# Designing a minibinder against the Tn5252 relaxase

The target is the Tn5252 relaxase from Streptococcus, or possibly one domain of it.

Target sequence: MVVTKHFATHGKKYRRSLIKYILNPDKTDNLKLVSDFGMSNYLDFPSYEEMVEMYNINFTNNDKLYESRNDRQEKHQQTIHAHHLIQSFSPEDNLTPEEINHIGYETIMELTGGRFRFIVATHTDKNHTHNHILINAIDRN

Starting minibinder sequence: PEYVKAALPLTEEIIDALEKGENLKDIADSITDFVIQVEMSPEVGQQLMRVADIILVASEDPDFDINKPSEVSRELISALAKLIEILKREQ

Here is the predicted structure of the unmutated complex.
Amino acid sequence: MVVTKHFATHGKKYRRSLIKYILNPDKTDNLKLVSDFGMSNYLDFPSYEEMVEMYNINFTNNDKLYESRNDRQEKHQQTIHAHHLIQSFSPEDNLTPEEINHIGYETIMELTGGRFRFIVATHTDKNHTHNHILINAIDRN
Amino acid sequence: PEYVKAALPLTEEIIDALEKGENLKDIADSITDFVIQVEMSPEVGQQLMRVADIILVASEDPDFDINKPSEVSRELISALAKLIEILKREQ
Repeated sequence: MVVTKHFATHGKKYRRSLIKYILNPDKTDNLKLVSDFGMSNYLDFPSYEEMVEMYNINFTNNDKLYESRNDRQEKHQQTIHAHHLIQSFSPEDNLTPEEINHIGYETIMELTGGRFRFIVATHTDKNHTHNHILINAIDRN
Repeated sequence: PEYVKAALPLTEEIIDALEKGENLKDIADSITDFVIQVEMSPEVGQQLMRVADIILVASEDPDFDINKPSEVSRELISALAKLIEILKREQ
């Protein structure tokens, strides 16, 4: 059984720190349990810090494109910069962390129709393996 | 609600840990673990994650100290106060 919780992330600096948190190599099998969609990856063999910056740049560039097309006055305190979803899986589901990551990826791809950049990071937990999913709040097109 | 009985002591532990200068990433992880494991109202969950998010930003500064005035420390204190207010209202 999958339990999904949704949180809004307000502010670009909080989104960046959250990217860093969800990519934690100690929780993601040294970044092996990380998948993404819609990213311009300009790096060969990136380190943890380089992956964080690459994802942050992709999200930030999307924000800038949107902001340049729209009036700055629409940028109020309530601006959501990302959606953070947590999917928790029961150990009884008998799923590997890799299968759990893939389920997260396919769920978000179907939910968004490929219109939003997103990251899926699988954290292995002693009791419940879970996906941290970060979806950019701005349409990629 | 049962989760309020757990969340109020957790909030006091977070404040104590911050004042003692405990590892900020561990504190944020403890909050996230609570949010994952415990069913709660959306308002409580959102505010707990807001507190965790601010702590993660604070963890980027090796000199962060909750007892020293800064933009981040003020935001964190305000978010904790709001969390306590929400929890007492639901109590």

Every structure and binding effect described here is computed, not measured.

## Helices 2 and 3 and a nearby loop

What does Asn23Asp do in a loop of the binder? Predicted binding is essentially unchanged. Neither the amide nor the acid makes steady contact with the target, so the new charge has no evident partner. The starting design remains the baseline, the best so far, on which each round builds.

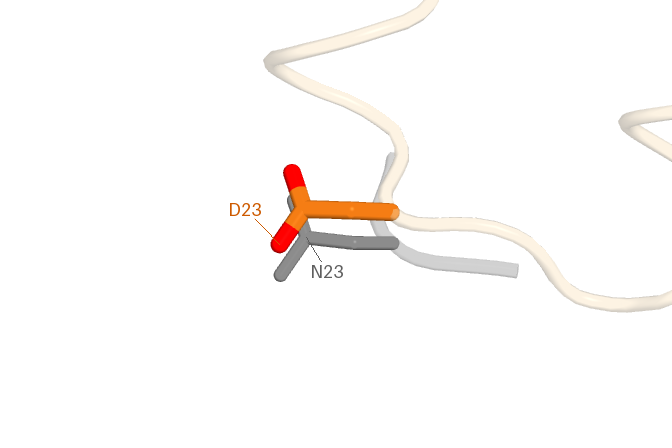
Asn23Asp, with no target residue near enough to draw; close-ups show the old side chain in gray, the new one in orange and target residues in blue. Throughout, dashed lines are the polar contacts of just the one model drawn; the discussion ignores those that don't recur across predictions.

How does the binder fare with Asp29Trp, Ile36Tyr and Leu56Ile together? Predicted affinity is far lower, and the changes are dropped. In the baseline, helix 2 uses Asp29 to hydrogen-bond to target Tyr21 and form a salt bridge with Lys27, while Ile36 rests against target Ile86 and His130. Binder Leu56, in helix 3, also lies against Tyr21. The variant cannot be placed reliably on the target, so its contacts are unknown. Lost charge pairing and added bulk are plausible causes, but no single change can be blamed.

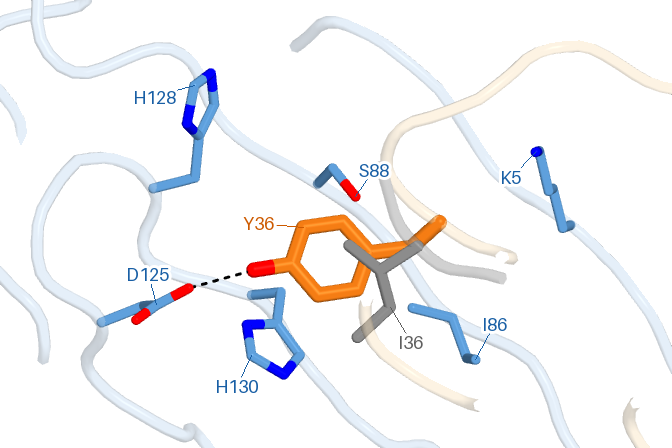
Ile36Tyr with target Lys5, Ile86, Ser88, Asp125, His128 and His130.

What follows from Asp53Gly in helix 3? Predicted binding stays about level. Aspartate lies against target Tyr14, whereas glycine hardly reaches it. That contact may contribute little, or removing a charge beside the ring may offset its loss. The baseline keeps Asp53.

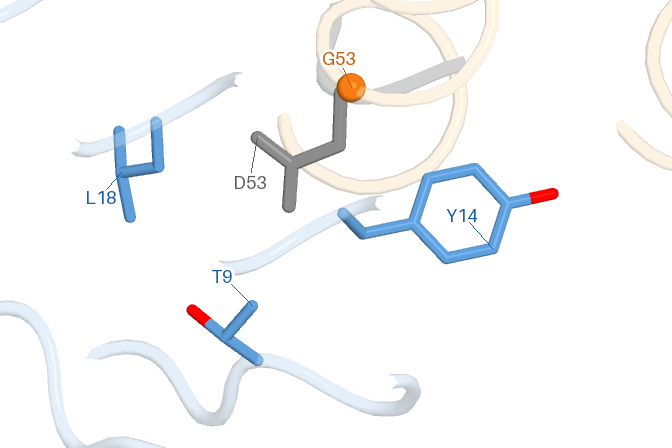
Asp53Gly with target Thr9, Tyr14 and Leu18.

## Around target Phe7 and Tyr14

Take Val35Ile, Gln46Leu and Glu75Gln: what is their joint effect? They are predicted to destabilize the complex greatly and are not kept. In helix 2, Ile35 retains valine's backbone hydrogen bond to target Lys5 and its packing on Phe7. In helix 3, Leu46 cannot make glutamine's hydrogen bond to the backbone of target Ala8 and only brushes His6 and Phe7. In helix 4, neutral Gln75 still hydrogen-bonds to target Tyr14 but loses the salt bridge to Lys13. Binder Met49 gains contact with target His84. The lost polar interactions are likely causes, though their shares are unknown.

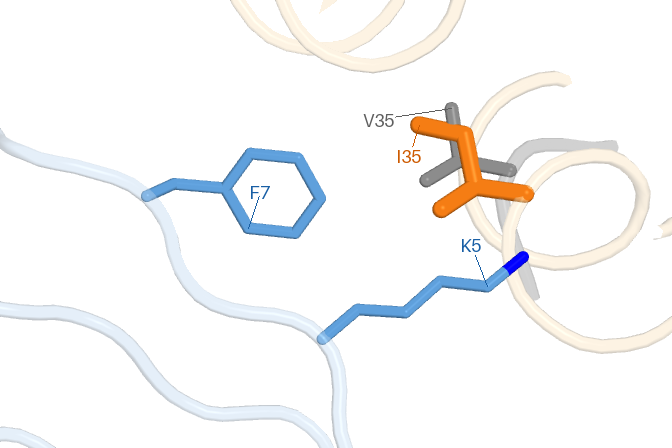
Val35Ile with target Lys5 and Phe7.

What happens with Gly45Ala, Glu71Leu and Glu75Gln? Predicted binding is sharply reduced, so the baseline stands. Alanine in helix 3 packs against target Phe7, which glycine only grazed. In helix 4, Leu71 loses glutamate's faint contact with target Lys13, and Gln75 again keeps the Tyr14 hydrogen bond without the salt bridge. Binder Asp53 also leaves Tyr14. Both rounds containing Glu75Gln suggest that Lys13 needs an acidic partner, although neither tests that change alone.

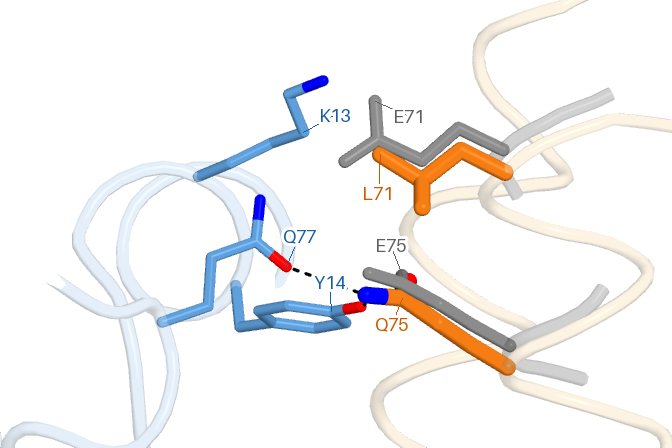
Glu75Gln and Glu71Leu with target Lys13, Tyr14 and Gln77.

How does Ile54Phe affect helix 3's hold on the target? It is expected to hurt, and Ile54 stays. Both side chains pack against target Tyr14, but with phenylalanine present, binder Arg50 leaves that ring and hydrogen-bonds to target His10. The larger, rigid side chain may disturb the fit of its neighbors around Tyr14.

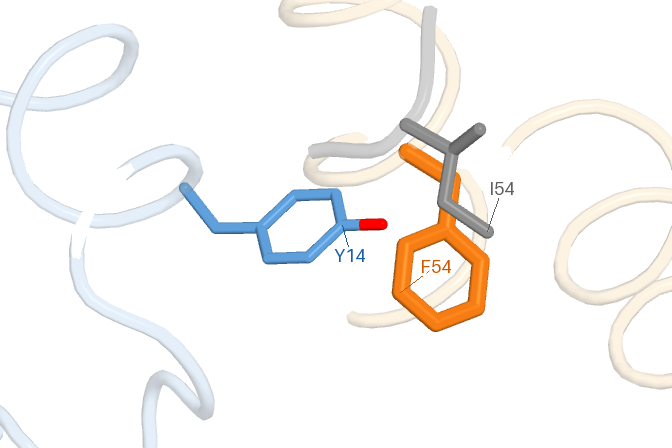
Ile54Phe with target Tyr14.

What comes of combining Pro9Gly, Asp53Glu and Lys88Arg? Predicted binding is improved, and all three enter the baseline. Binder positions 9, in helix 1, and 88, in helix 4, have no lasting target contact before or after. Glu53 keeps aspartate's packing on target Tyr14 and now also lies against Thr9 and hydrogen-bonds to it. The extra methylene plausibly supplies reach that both aspartate and glycine lack, but the gain belongs to the combination.

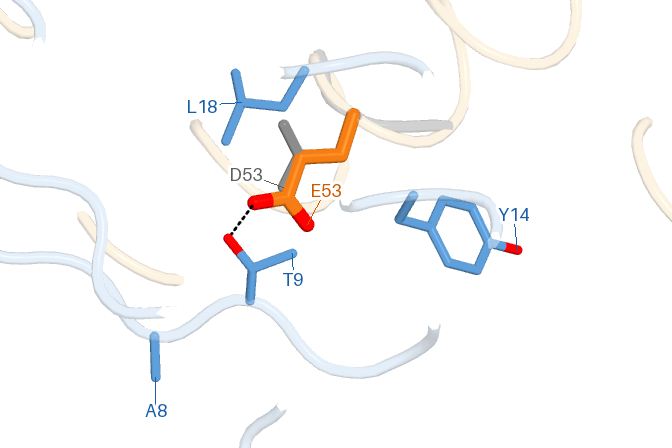
Asp53Glu with target Ala8, Thr9, Tyr14 and Leu18.

Does Arg50Met alter the picture in helix 3? Predicted affinity barely moves, and the baseline retains arginine. Arg50 hydrogen-bonds to the backbone of target His10 and lies against Tyr14, while methionine holds neither contact. These interactions may yield little net benefit once the cost of confining a flexible, well-hydrated side chain is paid.

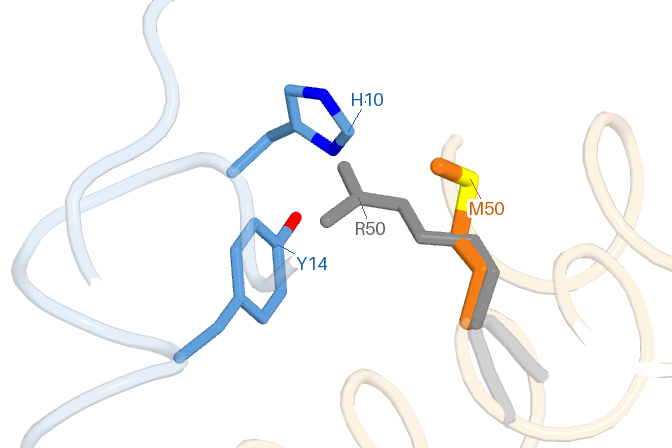
Arg50Met with target His10 and Tyr14.

## The central helices and their surroundings

What is the effect of Lys25Leu in helix 2? It is expected to help, and it is carried forward. Neither residue contacts the target steadily here, but binder Leu56 gains packing against target Leu18. The benefit may be indirect: leucine could help settle the binder's helices, or remove repulsion from target Lys20, which lay near Lys25 in the starting design. The contacts do not establish the cause.

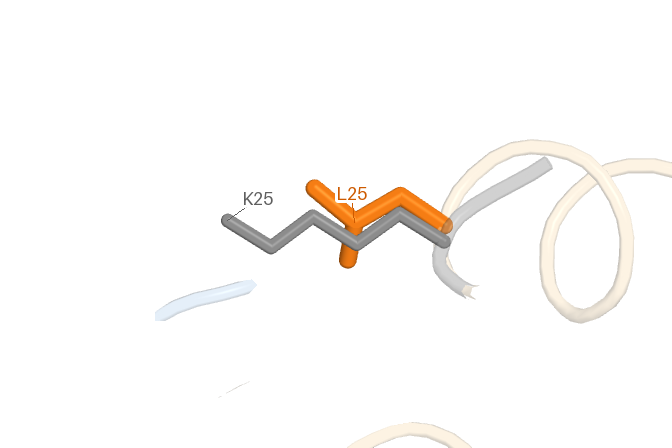
Lys25Leu, with no target residue near enough to draw.

How does Val57Ile, one extra methylene in helix 3, turn out? Predicted affinity is lower, so valine remains. Isoleucine packs against target Lys13 and Tyr14 just as valine does, but neighboring binder Leu56 loses its contact with target Leu18. The site seems to have little spare room, and a longer side chain may hold the helix slightly away.

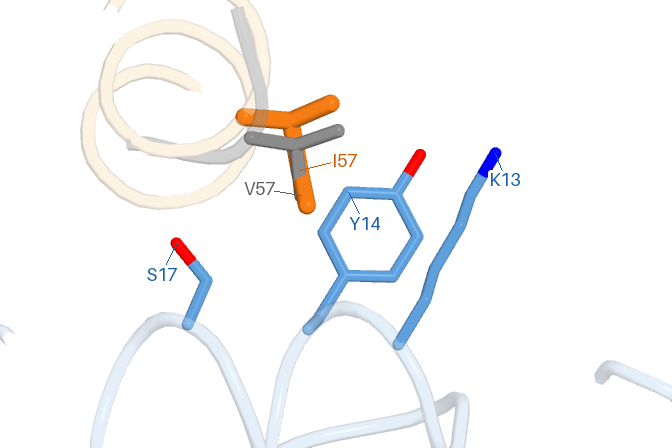
Val57Ile with target Lys13, Tyr14 and Ser17.

What about Glu39Tyr, in the loop after helix 2? Predicted binding is much the same, and the change is not adopted. Both residues only skim target Lys5. Apparently the acid has no firm salt bridge to lose, and the ring finds no useful surface to cover.

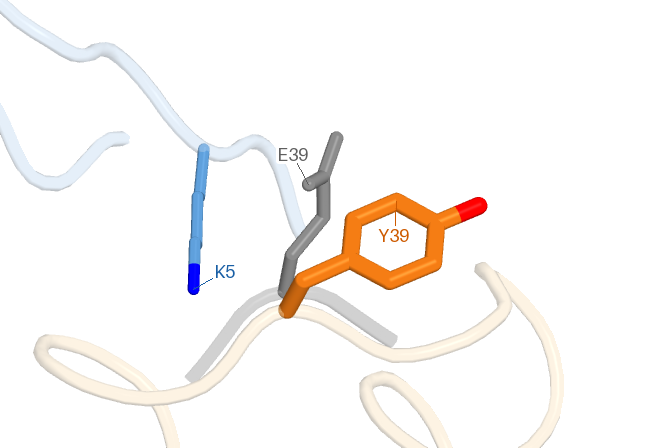
Glu39Tyr with target Lys5.

Where do Ile36Phe, Gln46Leu and Val57Gln lead together? They are predicted to destabilize the complex severely and are set aside. Phe36 stays on target Ile86, trades His130 for Ser88 and makes a backbone hydrogen bond to Lys5. Leu46 packs against target Phe7 but gives up glutamine's packing and hydrogen bond at Ala8. Gln57 keeps target Tyr14 and loses Lys13.

Elsewhere in the binder, Thr32 gains a hydrogen bond to target Tyr21, and Arg50 loses its bond to target His10. This is the second heavy loss involving an aromatic at 36, and the second involving Leu46, which casts suspicion on both without isolating either.

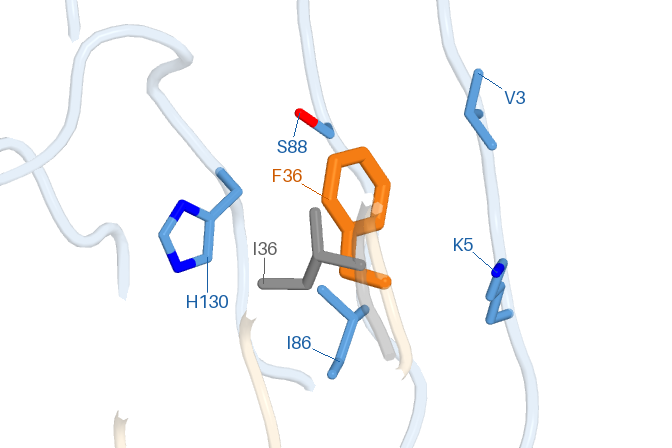
Ile36Phe with target Val3, Lys5, Ile86, Ser88 and His130.

What does Arg50Met do now that the baseline carries Leu25? Once more, predicted binding is about unchanged, and Arg50 stays. Methionine loses the Tyr14 packing and the backbone hydrogen bond to target His10, which it now just brushes. The agreement between the two backgrounds suggests that arginine's contacts are dispensable.

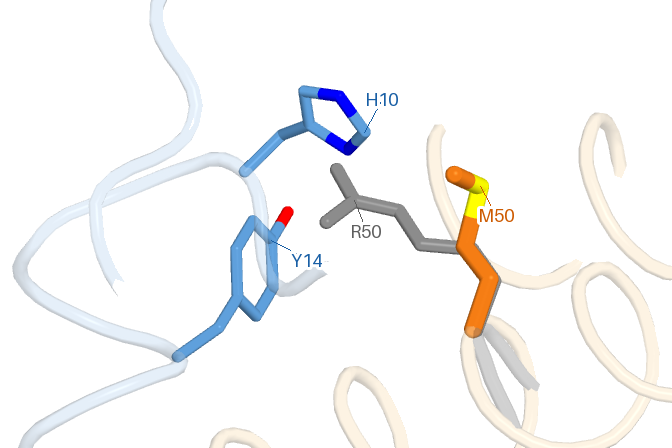
Arg50Met on the Leu25 baseline, with target His10 and Tyr14.

Does Glu19Leu in helix 1 make a difference? Predicted affinity is about the same, leaving the baseline as it is. Neither residue engages the target steadily. Replacing a charge with leucine away from the interface is therefore no general recipe, despite the result at position 25.

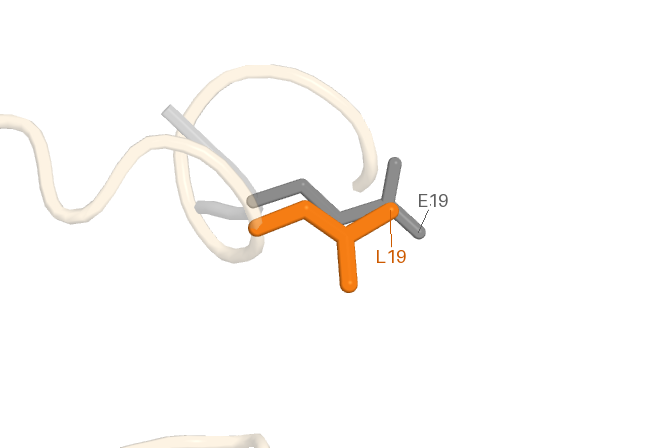
Glu19Leu, with no target residue near enough to draw.

What results from Met49Tyr in helix 3? Predicted binding is reduced, and methionine is retained. Tyrosine keeps the packing on target Phe7, adds packing on His84 and hydrogen-bonds to Thr9 and His84. However, binder Ile36 loses contact with target His130. A rigid ring may shift the binder where flexible methionine adapts, and a buried hydroxyl must also repay its lost hydration. Added contacts need not mean a better fit.

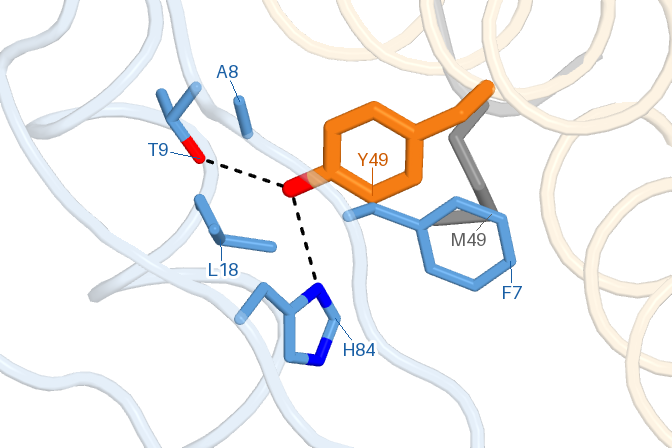
Met49Tyr with target Phe7, Ala8, Thr9, Leu18 and His84.

## Helix 2 beside target Tyr21 and Lys126

How does the complex respond to Thr32Ile? The change is predicted to stabilize it and joins the baseline. By this point, threonine makes only glancing contact with target Tyr21, Ile86 and His132. Isoleucine packs against Tyr21, and binder Asp29 gains a salt bridge to target Lys126. Replacing the hydroxyl with an ethyl group keeps the branched shape and probably covers the ring better, which may also steady helix 2.

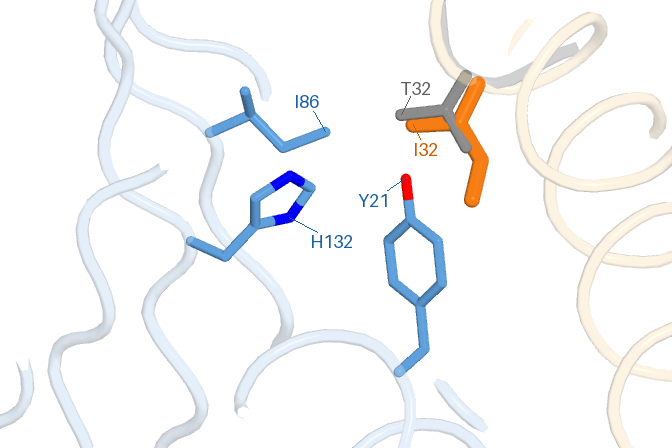
Thr32Ile with target Tyr21, Ile86 and His132.

What do Glu2Asp, Glu22Asp and Asp33His do as a set? Predicted binding shows little change, and none is kept. Binder positions 2, in helix 1, and 22, in a loop, remain without steady target contact. His33 packs against target Lys126 in place of aspartate's salt bridge, and binder Asp29 loses its bridge to that lysine too. Packing may compensate, or these bridges may be worth little.

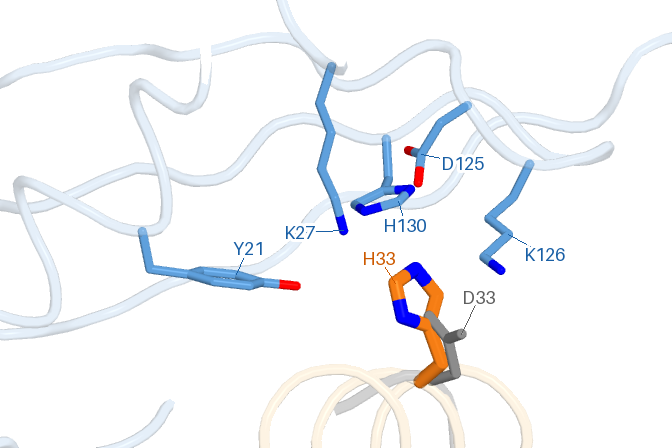
Asp33His with target Tyr21, Lys27, Asp125, Lys126 and His130.

## What the target asks of a binder

The best design overall carries Pro9Gly, Lys25Leu, Thr32Ile, Asp53Glu and Lys88Arg. Its predicted binding is greatly improved over the start, and its interface is modelled with confidence.

Final sequence: PEYVKAALGLTEEIIDALEKGENLLDIADSIIDFVIQVEMSPEVGQQLMRVAEIILVASEDPDFDINKPSEVSRELISALAKLIEILRREQ

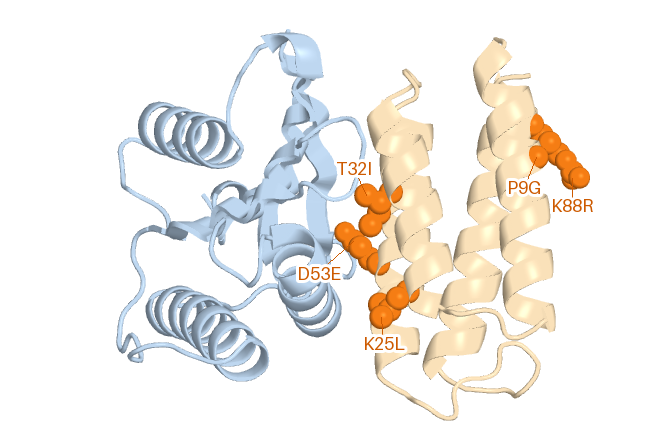
The whole final complex, with the target in pale blue, the binder in pale orange and side chains that differ from the start as orange spheres.

The predictions favor closely fitted, nonaromatic hydrophobic side chains against the target's rings. Binder Ile32 and Leu56 cover target Tyr21, with Leu56 also reaching Leu18. Binder Val35 and Met49 meet target Phe7, Ile54 and Val57 meet target Tyr14, and Ile36 lies against target Ile86 and His130. Leucine is also preferred to lysine at binder position 25, apparently for indirect reasons.

Around this packing, the predictions favor polar partners, although the support comes from combined changes. Binder Gln46 hydrogen-bonds to the backbone of target Ala8, and Glu53 reaches target Thr9. Binder Asp29 pairs with target Lys27 and hydrogen-bonds to Tyr21. An acid near target Lys13 seems valuable: Glu71 supplies it in the final design, while Glu75 hydrogen-bonds to Tyr14. The model also shows binder Glu60 meeting target Arg16 and Ser17, and backbone hydrogen bonds from binder residues 35, 36 and 38 to target Lys5, though these were not tested directly.

The predictions disfavor Tyr49, Phe54 and Ile57 in the binder, each a larger replacement tested alone. Less certainly, they argue against aromatics at 29 or 36, leucine at 46 and removing the helix 4 acids. Binder Arg50 and the salt bridges to target Lys126 appear more replaceable.